The target is the DUF2799 domain-containing protein from Marinobacter.

Target sequence: MQKANTCSKKTLLHRITQAALVGLLCAGFYGCATLSEGECKTADWHEIGRKDGSKGYTRARLHKHYEACSEYNVKPQDDPYYAGRKAGLQQYCTPRKGFDEGREGNRYRSVCPAELEQEFLAAFSKGEMIHEIDMDIDAVERDISRKEQLLSDDDTSSKERLELHGELRGLYDKLRELNRDLFRLERLYLLDL

Starting nanobody, numbered sequentially along the chain: QVQLQESGGGLVQAGGSLRLSCAASGIIGDIIRMAWYRQTPGKQRERIAIINVEGETDYVDSVKGRFTISRDDAKNTMYLQMNSLIPEDTAVYYCNLLLKDGRIYTRFWGRGTQVTVSS

This is the structural model for those sequences.
Amino acid sequence: MQKANTCSKKTLLHRITQAALVGLLCAGFYGCATLSEGECKTADWHEIGRKDGSKGYTRARLHKHYEACSEYNVKPQDDPYYAGRKAGLQQYCTPRKGFDEGREGNRYRSVCPAELEQEFLAAFSKGEMIHEIDMDIDAVERDISRKEQLLSDDDTSSKERLELHGELRGLYDKLRELNRDLFRLERLYLLDL
Amino acid sequence: QVQLQESGGGLVQAGGSLRLSCAASGIIGDIIRMAWYRQTPGKQRERIAIINVEGETDYVDSVKGRFTISRDDAKNTMYLQMNSLIPEDTAVYYCNLLLKDGRIYTRFWGRGTQVTVSS
Repeated sequence: MQKANTCSKKTLLHRITQAALVGLLCAGFYGCATLSEGECKTADWHEIGRKDGSKGYTRARLHKHYEACSEYNVKPQDDPYYAGRKAGLQQYCTPRKGFDEGREGNRYRSVCPAELEQEFLAAFSKGEMIHEIDMDIDAVERDISRKEQLLSDDDTSSKERLELHGELRGLYDKLRELNRDLFRLERLYLLDL
Repeated sequence: QVQLQESGGGLVQAGGSLRLSCAASGIIGDIIRMAWYRQTPGKQRERIAIINVEGETDYVDSVKGRFTISRDDAKNTMYLQMNSLIPEDTAVYYCNLLLKDGRIYTRFWGRGTQVTVSS
């Protein structure tokens, strides 16, 4: 019994060597096996397709399932898989999911059906705007935490303490502005979902 | 600024082939994907083929195995090879580009090219 499907993406990426890979990155191409032995042998390919579609995977995901299941002599069933994936995309390609994906900083993989794509992307773009604000807040909070730690250090000089207080005042002001912007935009965008 | 120019349409007998081209110019930002649509009178435009920046393609069932979308990045040109044409393929064919500039996603359309398949 071969148990290759649980290795970490980091470990597998280092083993493949970066020089052999050209530009085509998705989680399935570099990751560990997409399905375990048990999942391969008891597969409901329509349900696997539905779960993949609901997560926004491209059609190339099925190739990774062929790879994962080949060592167990299990061959995926294309037609049920793609039918399931089509159904799952109806669950993925919603404005709410678009907003969430954009806010997480994820890439749009061009998977949505034509009739759903426009509204999905409108929400996705709004999520991306909030993602940038989320990142700015995180950066300011890290800087504040770092400087507050320095103030609690007995070895920090009186000159350094004066400078840190001035810098922290500016950072607290910036954080307040960013949180105000975030609150306003969340209310504006989420009310339309 | 972004301009899409289709070519290669025309009249063809059933069973024949055509190759449509779409040349793009004035692109600012990132291409997310390129697509071909078609429209028959009285119906909504239908997206029939799509190609993303990784080269992955997808087709509607009615054209699978007969049509092939491709691109030439050096020429900023997309193609649709249309084989085994049937009268039901008669339509205006549009190229389409999804472009991302910053956080803004914008669709661009060509003017369309007529394809007519005679029996």

All structures and outcomes described here were computed, and none was measured in an experiment.

Round 1 introduced K100R in the binder's CDR3, and predicted binding was reduced. Lys100 had formed a salt bridge with the target's Glu128, and arginine formed one too, so the contacts did not explain the decline. The starting design was retained.

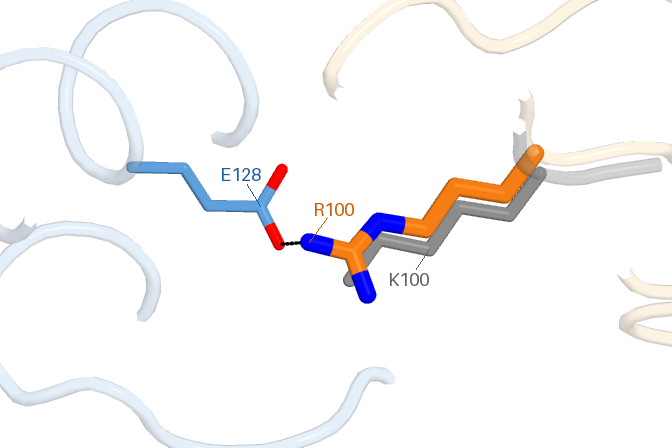
K100R beside target Glu128, with the old side chain in gray, the new one in orange and target residues in blue. The close-ups each come from a single predicted structure, whose polar contacts are dashed; the description keeps to bonds found in a majority of the models.

Round 2 combined D58Y in CDR2 with L98F and R107K in CDR3, and the variant scored far below the starting design. Asp58 had made a salt bridge with target Arg59, Leu98 had rested against target Tyr108 and Leu121, and the binder's Arg107 had contacted target Gln118. The variant could not be placed reliably on the target, and no single change could be blamed. All three were dropped.

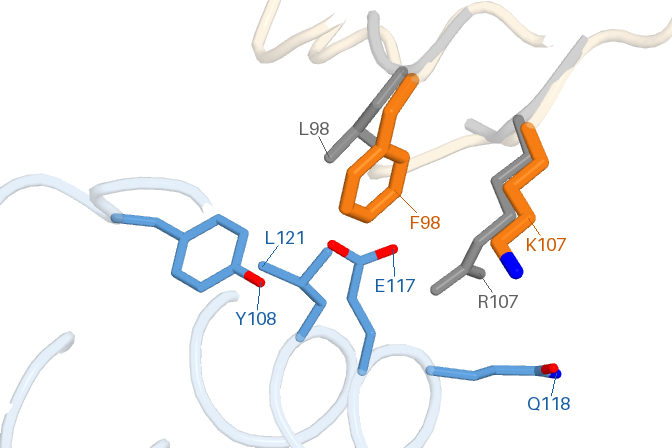
L98F and R107K overlaid on the earlier pose, near target Tyr108, Glu117, Gln118 and Leu121.

In round 3, R33K in CDR1, together with L98P and R107G, was predicted to be strongly deleterious. Arg33 had lain against target Ser110 and paired with Glu117, but the variant had no dependable binding mode. Proline restricts the backbone and glycine loosens it, so CDR3 may have been distorted, although R33K could also have been responsible. The starting design stood.

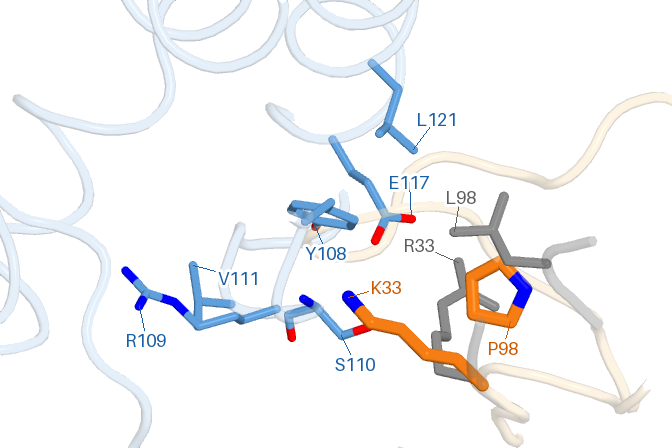
R33K and L98P overlaid on the earlier pose, near target Tyr108, Ser110, Glu117 and Leu121.

Round 4 tested R103M in CDR3, which was expected to enhance affinity. Arg103 had lain across target Glu128 and Met129, with a salt bridge to Glu132 and a backbone hydrogen bond to Ser125. Methionine gave up the salt bridge, kept the backbone bond and packed against Glu128, Met129 and Glu132. A long, flexible side chain apparently suited this helical surface even without a charge. This became the best design so far.

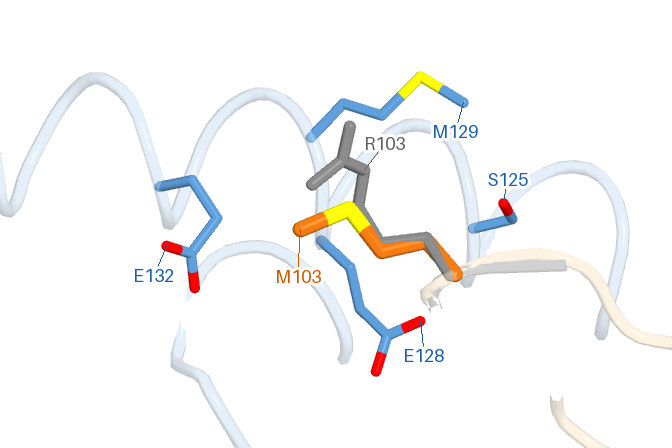
R103M with target Ser125, Glu128, Met129 and Glu132.

Round 5 paired I32F in CDR1 with Y105R in CDR3, and predicted binding fell sharply. The backbone of Ile32 had hydrogen-bonded to target Ser110. Tyr105 had covered target Leu121, Phe124, Ser125 and Glu128, also hydrogen-bonding to the last. No convincing complex emerged. Placing a charge on a partly hydrophobic patch was a plausible cause, though added bulk at position 32 could have contributed. Neither change was kept.

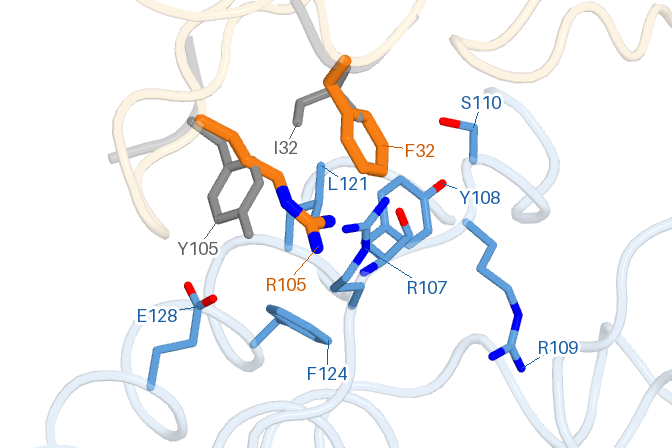
Y105R and I32F overlaid on the earlier pose, near target Tyr108, Ser110, Leu121, Phe124 and Glu128.

Round 6 made Y105I alone, and the result was far inferior by the score. The contacts of Tyr105 gave way to an uncertain placement of the whole binder. Since isoleucine is hydrophobic, that property alone was evidently insufficient: the patch at target Leu121 and Phe124 seemed to need the reach and flat face of an aromatic ring. Tyrosine stayed.

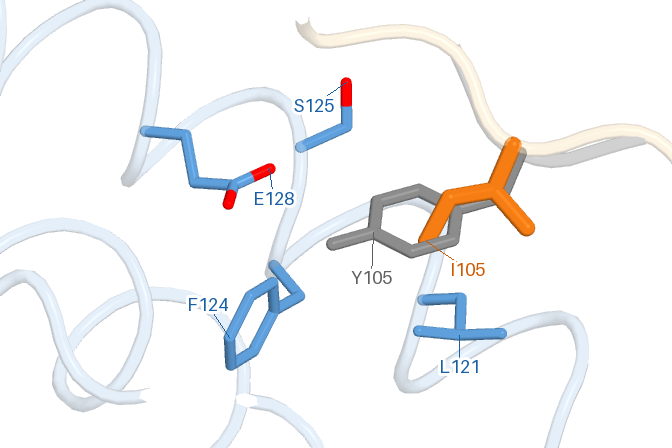
Y105I overlaid on the earlier pose, with target Leu121, Phe124, Ser125 and Glu128.

In round 7, V53S in CDR2 was expected to reduce affinity greatly. Val53 had made no consistent contact with the target, whereas serine hydrogen-bonded to the target's Arg107. The binder's own Arg107 also gained a salt bridge with target Glu117. These added contacts could not account for the loss; perhaps valine had supported the shape of the loop. It was retained.

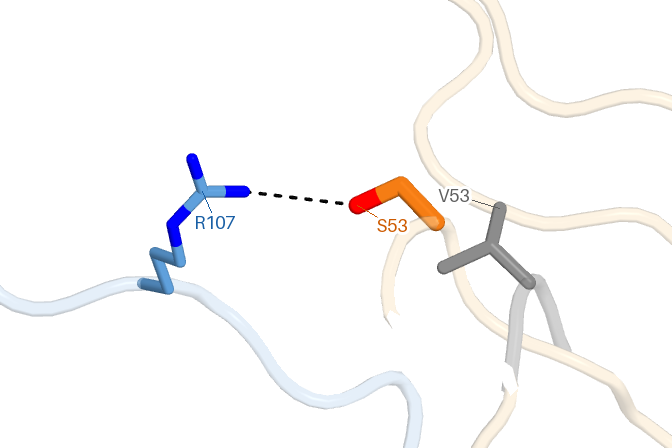
V53S beside target Arg107.

Round 8 examined R33K by itself, and it scored far below the best design so far. Arginine had packed against target Ser110 and formed a salt bridge with Glu117, but with lysine the model found no reliable complex. Positive charge was therefore not enough, and the broad, flat end of arginine may have mattered for packing. The change was discarded.

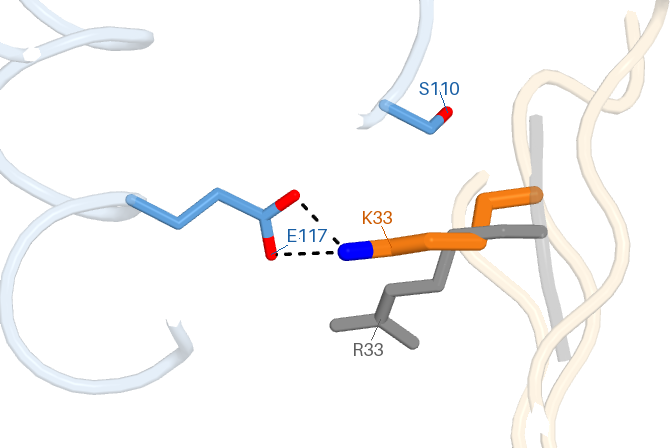
R33K with target Ser110 and Glu117.

Round 9 brought together I32K and D58R, which were predicted to be highly deleterious. The earlier design had a backbone bond from Ile32 to target Ser110 and a salt bridge from Asp58 to target Arg59, whereas the variant had no well-defined position. Facing Arg59 with another arginine probably caused repulsion, but its effect could not be separated from that of Lys32. Both were set aside.

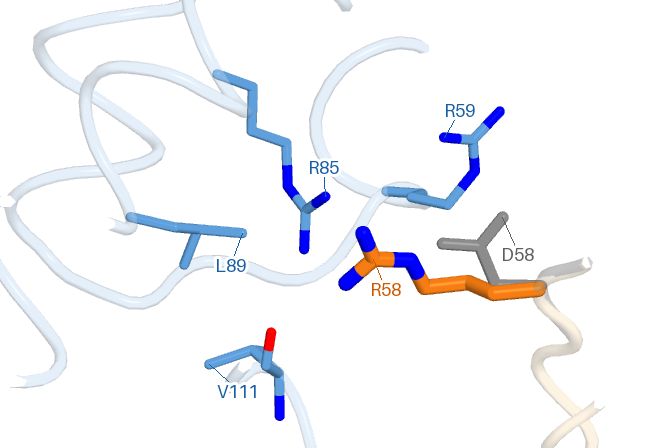
D58R overlaid on the earlier pose, with target Arg59, Arg85, Leu89 and Val111.

With E56D in CDR2 and R107Y in CDR3, round 10 improved predicted binding. The shorter Asp56 still rested on target Thr58 but lost the hydrogen bond that glutamate had made to it. The binder's Arg107 had only grazed target Gln118, while tyrosine packed against Glu117 and Gln118 and hydrogen-bonded to Glu117. Elsewhere, binder Asn52 gained a hydrogen bond to the backbone of target Arg109, and Leu98 lost contact with target Tyr108. A ring with a polar tip plausibly suited the polar helix face, though neither change was tested alone. Both were carried forward.

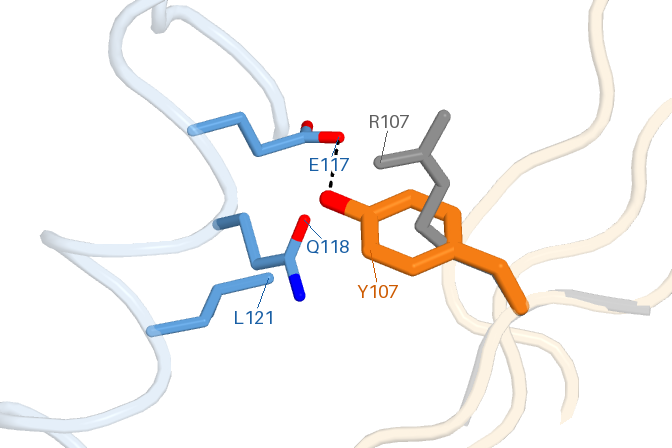
R107Y with target Glu117, Gln118 and Leu121.

Round 11 restored arginine with M103R, and predicted binding was essentially unchanged. The salt bridge with target Glu132 returned, while the packing and the backbone bond to Ser125 persisted. The advantage of methionine in round 4 thus seemed to depend on the surrounding design, and in neither setting did the salt bridge bring a net gain. Met103 remained.

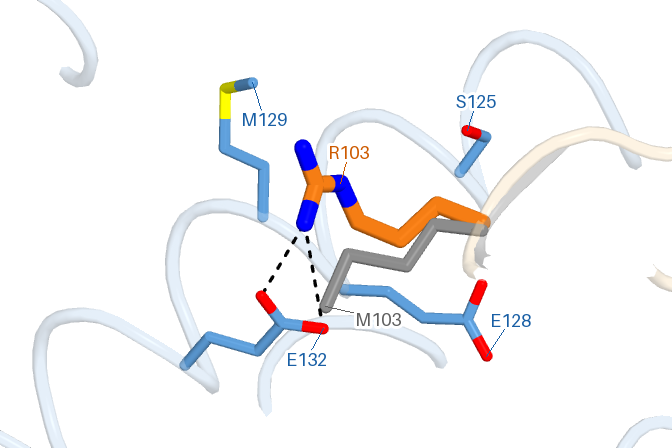
M103R with target Ser125, Glu128, Met129 and Glu132.

The changes in round 12 were I32L and L98F, and the variant was far inferior by the score. Ile32 had only brushed target Tyr108 and Ser110, and Leu98 had packed against target Leu121. No trustworthy arrangement was found for the variant. As in round 2, phenylalanine may have been too large for position 98, but it was again accompanied by another change. The round 10 design stood.

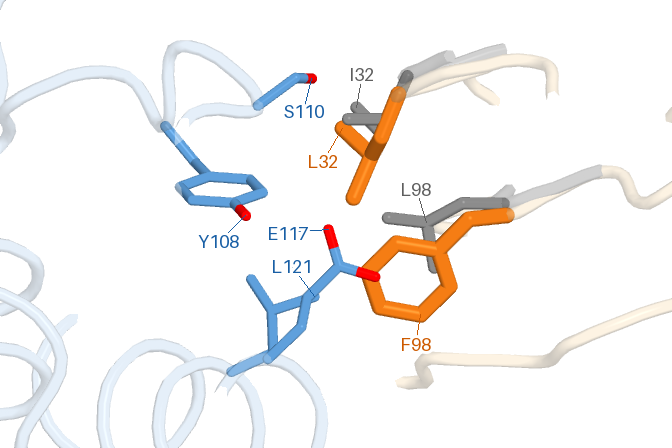
L98F and I32L overlaid on the earlier pose, with target Tyr108, Ser110, Glu117 and Leu121.

Round 13 combined E54D in CDR2 with D58Y and M103R, and scored below the best design so far. Glu54 had formed a salt bridge with target Arg107, but Asp54 made no lasting contact. Tyr58 still lay against target Arg59, without the salt bridge, and Arg103 paired with target Glu132. Binder Arg33 gained a hydrogen bond to target Ser110, while Asn52 lost its bond to Arg109 and Tyr105 lost its Ser125 contact and its bond to Glu128. As M103R alone had been neutral, the CDR2 changes were the likelier cause. None was adopted.

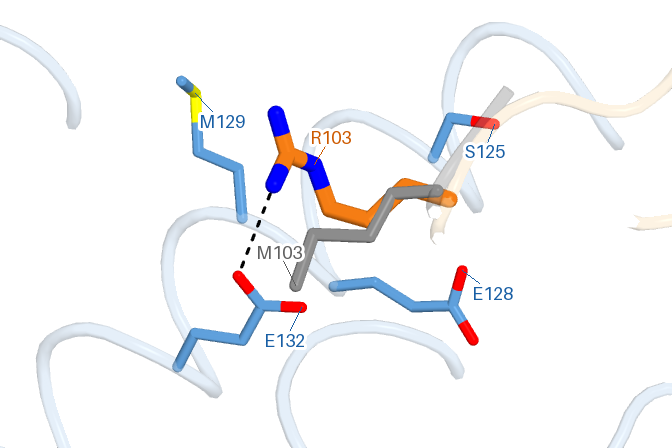
M103R in the round 13 variant, with target Ser125, Glu128, Met129 and Glu132.

Round 14 isolated E54D, which was predicted to be neutral. This time aspartate preserved the salt bridge that glutamate had made with target Arg107. Either acid could evidently serve, which suggested that the decline in round 13 arose from D58Y or from the combination. Glu54 was kept.

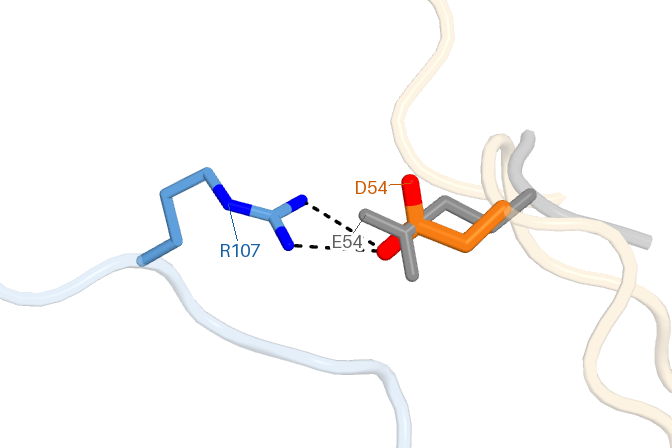
E54D beside target Arg107.

Round 15 introduced I32V, R33F and Y105F, together predicted to be beneficial. Val32, like isoleucine, made only glancing contact with target Tyr108 and Ser110. Phe33 gave up the salt bridge with target Glu117 but packed against both it and Ser110, consistent with a preference for a flat group over a charge alone. Phe105 stayed on target Leu121 and Phe124 while losing the contacts with Ser125 and Glu128, so the tyrosine hydroxyl appeared dispensable here. Binder Leu98 also lost contact with Leu121. The contacts did not clearly explain the gain, and no one change could be credited. All three were kept.

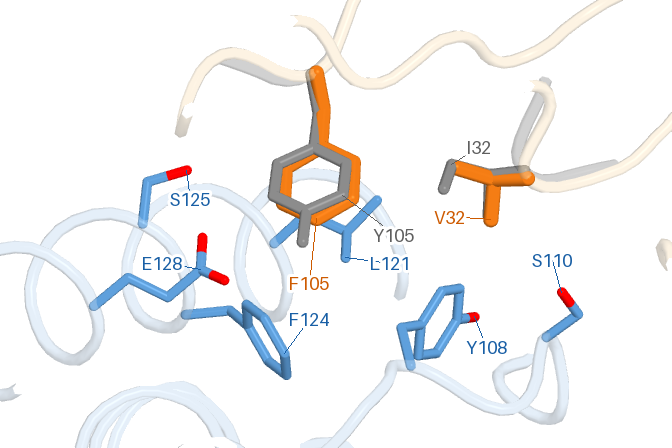
Y105F and I32V with target Tyr108, Ser110, Leu121, Phe124, Ser125 and Glu128.

The round 15 design was the best overall, carrying I32V, R33F, E56D, R103M, Y105F and R107Y. It scored far above the starting design, and its interface was predicted with confidence.

Final sequence: QVQLQESGGGLVQAGGSLRLSCAASGIIGDIVFMAWYRQTPGKQRERIAIINVEGDTDYVDSVKGRFTISRDDAKNTMYLQMNSLIPEDTAVYYCNLLLKDGMIFTYFWGRGTQVTVSS

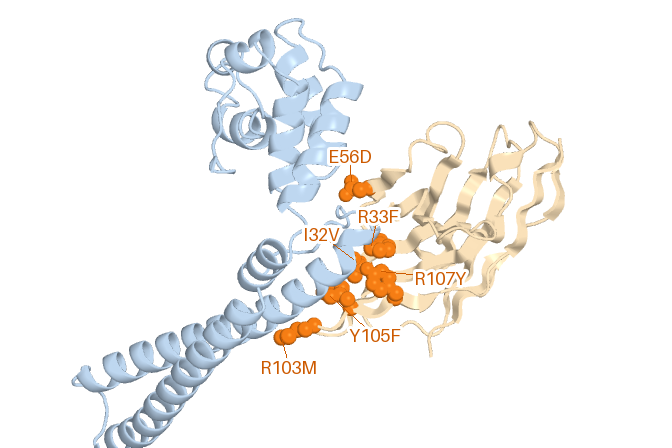
The final complex, with the target in pale blue, the binder in pale orange and side chains that differ from the start as orange spheres.

Against this target, the predictions favored aromatic side chains at three binder positions: 105 on target Leu121 and Phe124, 33 against Ser110 and Glu117, and 107 beside Glu117 and Gln118, where tyrosine also supplied a hydrogen bond. Position 103 accepted a long side chain, methionine or arginine, across target Glu128, Met129 and Glu132.

Around this packing, the favored designs kept complementary charges: an acid at 54 for target Arg107, Asp58 for target Arg59, and Lys100 for target Glu128. Asp56 rested on target Thr58, and Asn52 bonded to the backbone of target Arg109. Framework Arg47, never varied, paired with target Glu117, contacted Ala114 and bonded to the backbone of Cys112.

The predictions disfavored lysine at 33, serine at 53, arginine at 100 and isoleucine at 105, each tested alone. On weaker evidence from combined changes, they also argued against replacing Asp58 or Leu98, placing arginine at 105, or using anything but isoleucine or valine at 32. An added salt bridge or hydrogen bond was not, by itself, a reliable sign of better predicted binding.